# Substitutions in an antibody Fv against ribosomal protein bS6

Our target was small ribosomal subunit protein bS6 from the Microgenomates group: MNKYDLTMLVKSTEGVEDKMEKLVKALNGKAGRMVEMGKKQLAYPIKKLSEAHYLTWTLELESPSVVQLERKLTVDRDVIRHLLVRNK

We began with this Fv, its VH and VL each numbered sequentially: VH: QVQLVQSGAEVKKPGSSVKVSCKASGYTFILRATHWVRQAPGQGLEWIGVINLYFGILAYNQKFKGRATITADKSTSTAYMELSSLRSEDTAVYYCARGYSPTASFDIYFDVWGQGTLVTVSS VL: QIQLTQSPSSLSASVGDRVTITCSASSSISYLYWYQQKPGKAPKAWIYKASTLQSGVPSRFSGSGSGTDYTLTISSLQPEDFATYYCQQSSSYPPTFGGGTKVEIK

None of these binders was made or tested, so every structure and binding effect is a prediction.

1. We started with VH Y54N. The tyrosine, in CDR-H2, lay against target R81 and hydrogen-bonded to the backbone of target H82, while its own backbone bonded to R81. The variant was predicted to bind far more loosely than the starting design, which remained the running best. The asparagine could not be placed reliably, but it was probably too short to replace the ring and its hydroxyl.

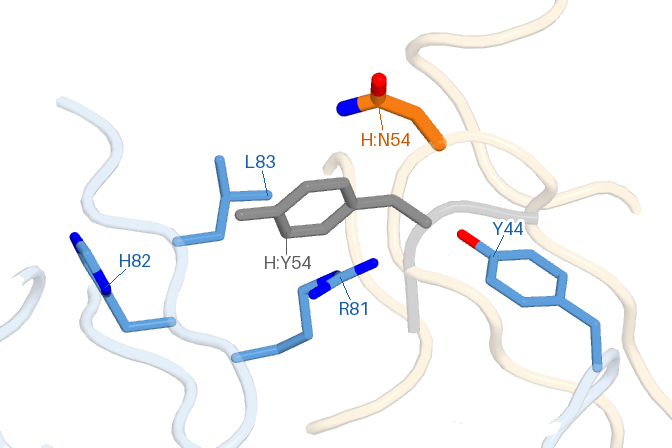
VH Y54N beside target Y44, R81, H82 and L83, with the old side chain gray, the new one orange and target residues blue. The close-ups each come from a single predicted structure, whose polar contacts are dashed; some don't hold up in repeat predictions, and the text doesn't count them.

2. Next door came VH F55D. The phenylalanine sat among target T7, Y54, R81, H82 and L83, its backbone hydrogen-bonded to the target's Y54. Relative to the running best, this variant was expected to bind far worse, and it was dropped. No dependable structure emerged. Presumably a small, charged side chain gave up the ring's packing and was costly to remove from water.

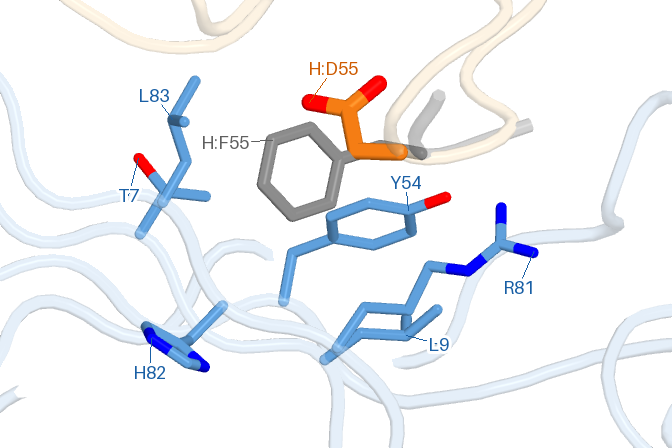
VH F55D, overlaid on the earlier design's pose, with target T7, L9, Y54, R81, H82 and L83.

3. VH F55W replaced the same phenylalanine, amid the same target residues, with a larger aromatic. In the prediction, this variant engaged the target far less strongly than the running best did, so phenylalanine stayed. The bound arrangement was uncertain. Taken with the aspartate result, this suggested a site sensitive to size as well as chemistry.

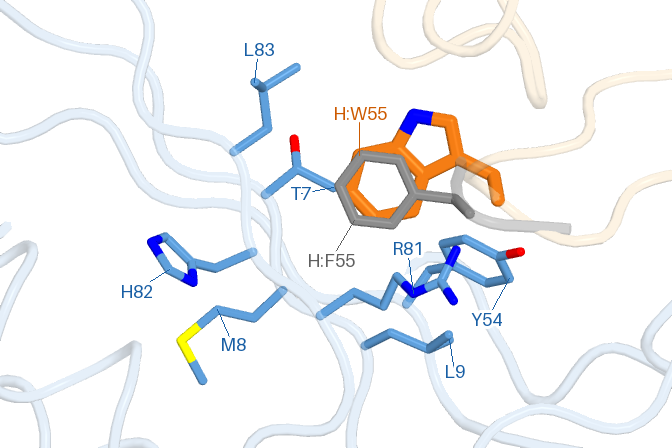
VH F55W among target T7, L9, Y54, R81, H82 and L83.

4. This variant combined VH Y54V and VH S105P. The tyrosine had engaged target R81 and H82, and the serine, in CDR-H3, had rested on target M37. Predicted binding was severely impaired, and the pair was set aside. Neither new residue could be positioned with confidence. Losing the tyrosine was a plausible cause, given variant 1, but the two effects could not be separated here.

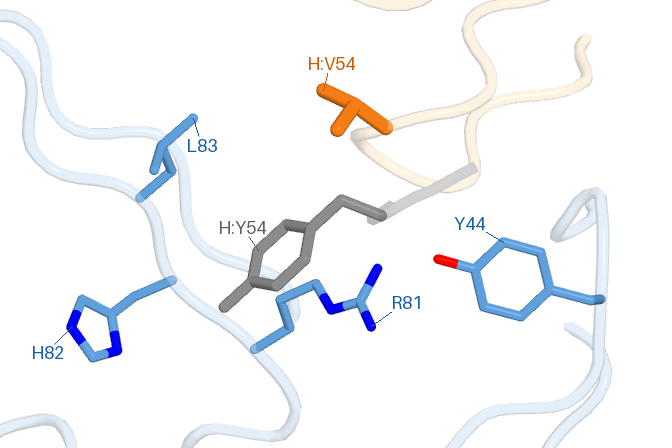
VH Y54V with target Y44, R81, H82 and L83.

5. VH G56A added a methyl group to a CDR-H2 glycine whose backbone hydrogen-bonded to that of target A43. By the model's reckoning, the variant was a far stronger binder, and it became the running best. The alanine kept that bond and nestled against target L42, Y44 and I46. Its methyl probably filled a small gap beside this hydrophobic loop, and alanine may also have steadied the binder's backbone.

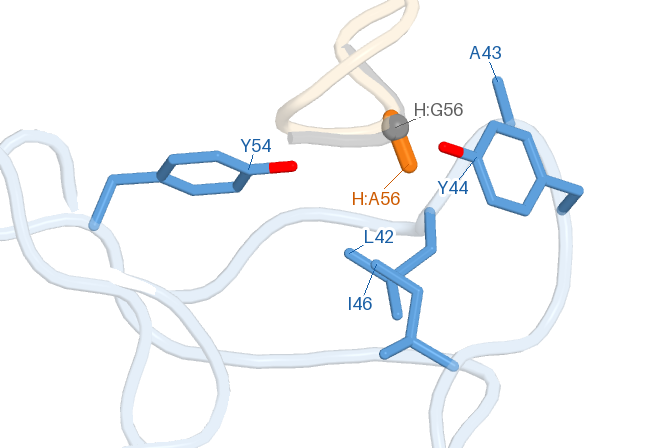
VH G56A with target L42, A43, Y44, I46 and Y54.

6. VH Y109F removed the hydroxyl from a CDR-H3 tyrosine that had no lasting contact with the target. The variant was predicted to bind much like the running best and was not kept. The phenylalanine also stayed clear of the interface, which likely explained why the hydroxyl mattered so little.

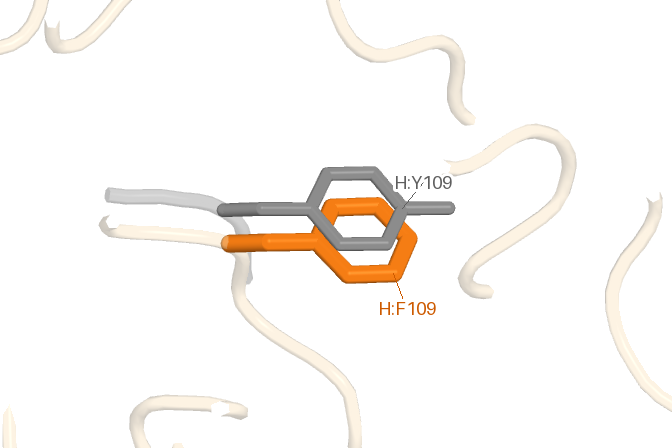
VH Y109F, with no target residue near enough to draw.

7. VH A104L enlarged a CDR-H3 residue that only grazed target T7. Relative to the running best, it was expected to bind about the same, so alanine stayed. The leucine merely brushed target T7 and M37, apparently burying too little of its extra surface to help.

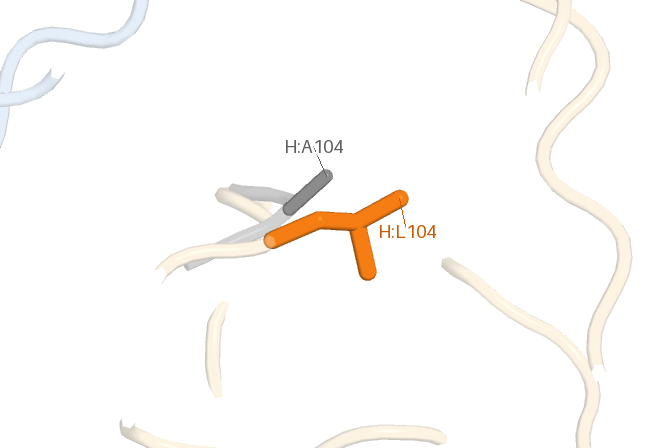
VH A104L, with no target residue within drawing distance.

8. VH A56D changed the alanine that lay against target L42, Y44 and I46 and bonded to the backbone of A43. As modelled, the variant engaged the target far less strongly than the running best did, and it was discarded. There was no trustworthy pose to inspect, but a carboxylate was probably both too polar and too large for the space the methyl had occupied.

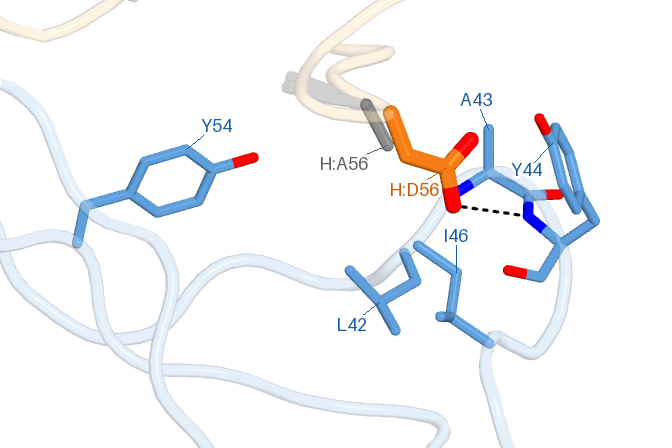
VH A56D with target L42, A43, Y44, I46 and Y54.

9. VH L53W replaced a CDR-H2 leucine whose backbone hydrogen-bonded to target Y44. Predicted binding was essentially unchanged, and leucine was retained. The tryptophan preserved the bond and also leaned on Y44. This position seemed to contribute mainly through its backbone, with the added contact bringing no net benefit.

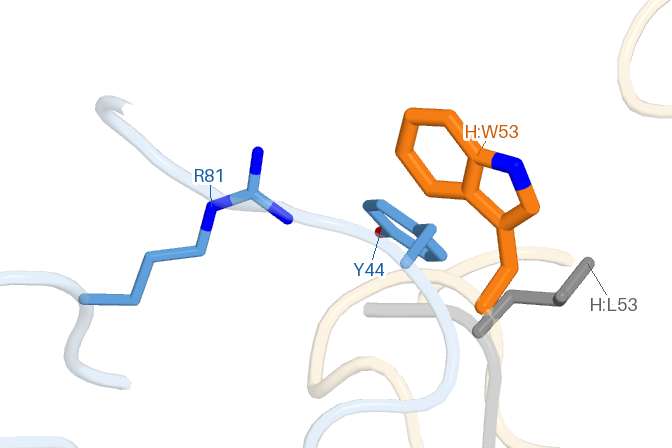
VH L53W with target Y44 and R81.

10. VH S105P now appeared alone, replacing a serine that by this stage only skimmed target M37. By the model's reckoning, this was a stronger binder, and it became the running best, carrying VH A56 with it. The proline itself scarcely reached target T7. Elsewhere, however, VH Y54 gained packing with target H82 and VH F55 with target L9, while VH T103 shifted from target T7 to D5. Proline restricts the backbone, so it may have shaped CDR-H3 in a way that seated both loops better. That also pointed toward Y54V as the trouble in variant 4.

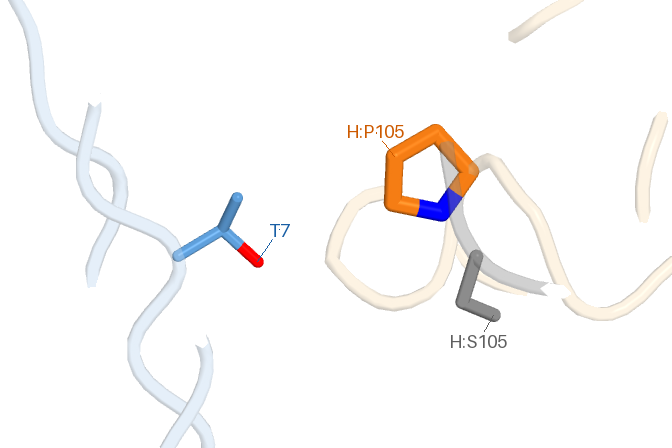
VH S105P near target T7, with the old binder overlaid on the new pose.

11. VH Y109F returned on this new background, where the tyrosine still lacked any persistent target contact. The variant was predicted to bind about as tightly as the running best, and tyrosine stayed. Phenylalanine again found no partner, suggesting that the proline had not brought this position into play.

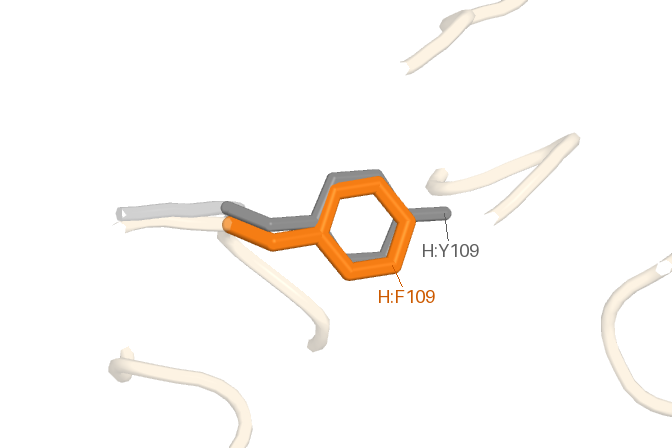
VH Y109F, with no target residue close enough to show.

12. Next came VH R32Y in CDR-H1 together with VH I108A in CDR-H3. Neither original residue touched the target consistently. Relative to the running best, the pair was expected to bind better, and both substitutions were carried forward. The new residues made no stable contact either, but the backbone of VH Y54 gained a hydrogen bond to target Y44, and VH P102 settled against target L83. An indirect effect on loop shape seemed likely, though the contacts did not reveal how it arose or which substitution was responsible.

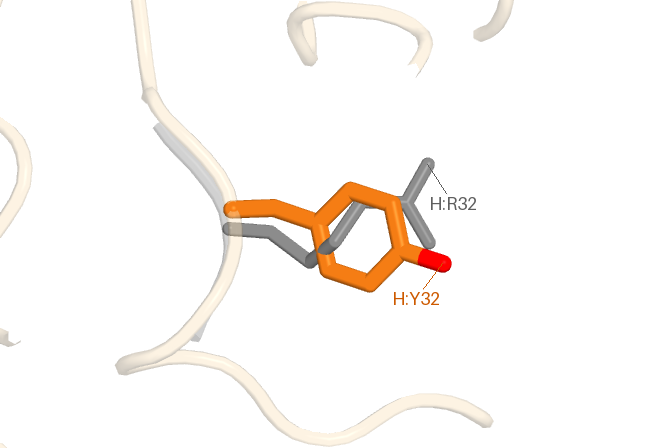
VH R32Y, with no target residue near enough to draw.

13. VH P105Y put a large aromatic in place of the proline that lightly touched target T7. In the prediction, the variant engaged the target far less strongly than the running best did, so proline stayed. The tyrosine made only glancing contact with target M37 and K40, and VH Y54 lost its backbone bond to target Y44. The loop had probably given up a useful constraint for little packing in return.

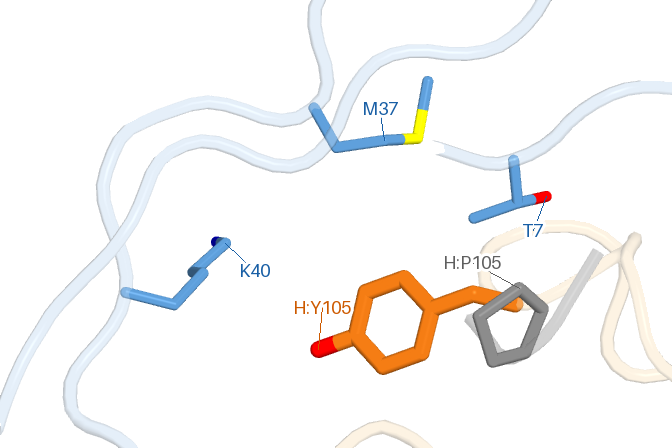
VH P105Y with target T7, M37 and K40.

14. VH A56G restored glycine where alanine now rested on target L42 and Y44 and bonded to A43. Predicted binding was impaired, and alanine was kept. Glycine maintained the backbone bond but lost the packing, and the bond from VH Y54 to target Y44 disappeared too. This supported the idea that the methyl both filled space and helped position CDR-H2.

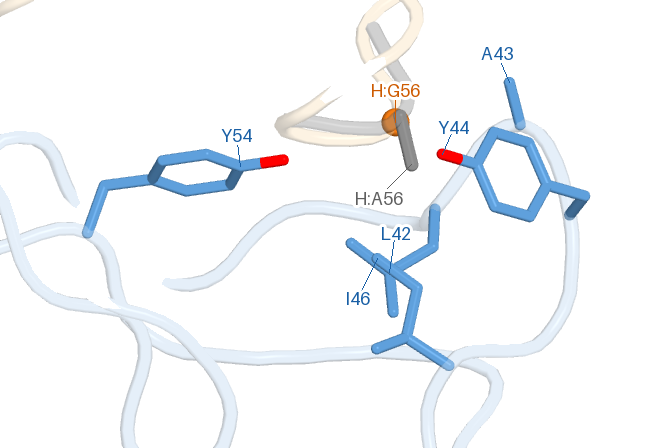
VH A56G with target L42, A43, Y44, I46 and Y54.

15. VH T103K changed a threonine that fitted against target D5, T7, L83 and V85, its backbone hydrogen-bonded to T7. By the model's reckoning, the variant was a far weaker binder than the running best, and it was not adopted. Lysine kept the backbone bond and the D5 contact, adding a salt bridge to D5 and a hydrogen bond to target N87. VH L58 and P105 also gained packing, with target A43 and T7 respectively. But position 103 no longer fitted against T7, L83 or V85, and VH P102 lost L83. The new polar bonds, competing with water, probably could not repay that lost fit.

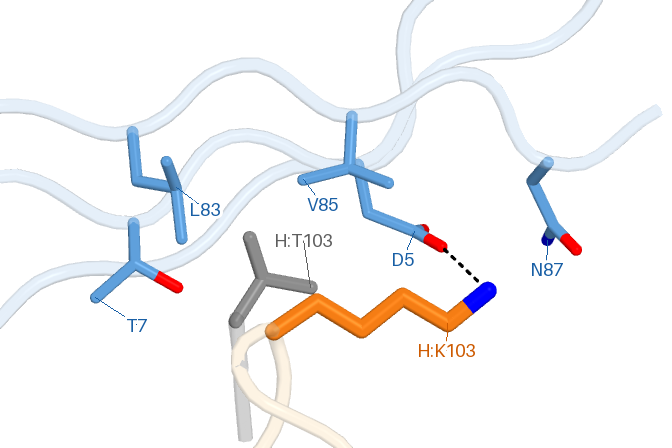
VH T103K with target D5, T7, L83, V85 and N87.

The best design overall was variant 12, predicted to bind far better than the start. It carried VH R32Y, G56A, S105P and I108A, with VL unchanged: VH: QVQLVQSGAEVKKPGSSVKVSCKASGYTFILYATHWVRQAPGQGLEWIGVINLYFAILAYNQKFKGRATITADKSTSTAYMELSSLRSEDTAVYYCARGYSPTAPFDAYFDVWGQGTLVTVSS VL: QIQLTQSPSSLSASVGDRVTITCSASSSISYLYWYQQKPGKAPKAWIYKASTLQSGVPSRFSGSGSGTDYTLTISSLQPEDFATYYCQQSSSYPPTFGGGTKVEIK

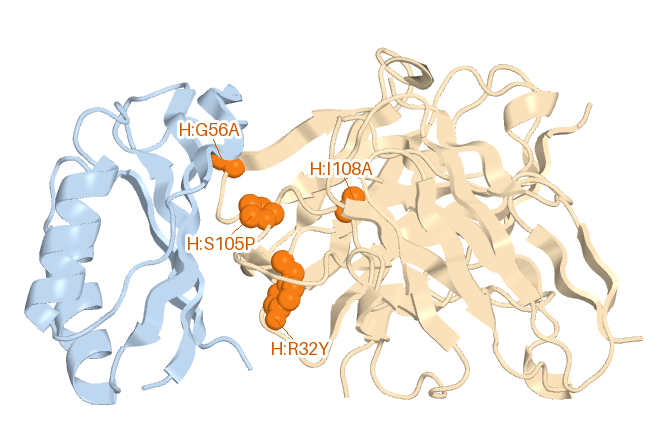
The whole final complex, with the target pale blue, the binder pale orange and side chains that differ from the start as orange spheres.

So what did this target want? The modelled interface rested mainly on CDR-H2 and CDR-H3. In CDR-H2, the predictions favored tyrosine at VH 54 against target R81 and H82, and phenylalanine at VH 55 among target T7, L9, Y54 and L83. They favored a small, nonpolar alanine at VH 56 beside target L42 and Y44, with backbone hydrogen bonds securing that target loop.

In CDR-H3, they favored a compact threonine at VH 103 against the target's strands and proline at VH 105, probably for loop shape. VH Y32 and A108 helped as a pair, apparently indirectly. VH L31, I57, P102 and F106 also made contact but were never varied, while added bulk at VH 53 or 104 and phenylalanine at VH 109 made little difference.

The predictions argued against shrinking VH 54, enlarging VH 55, putting aspartate at VH 55 or 56, leaving glycine at VH 56, placing tyrosine at VH 105, or trading close packing at VH 103 for a salt bridge.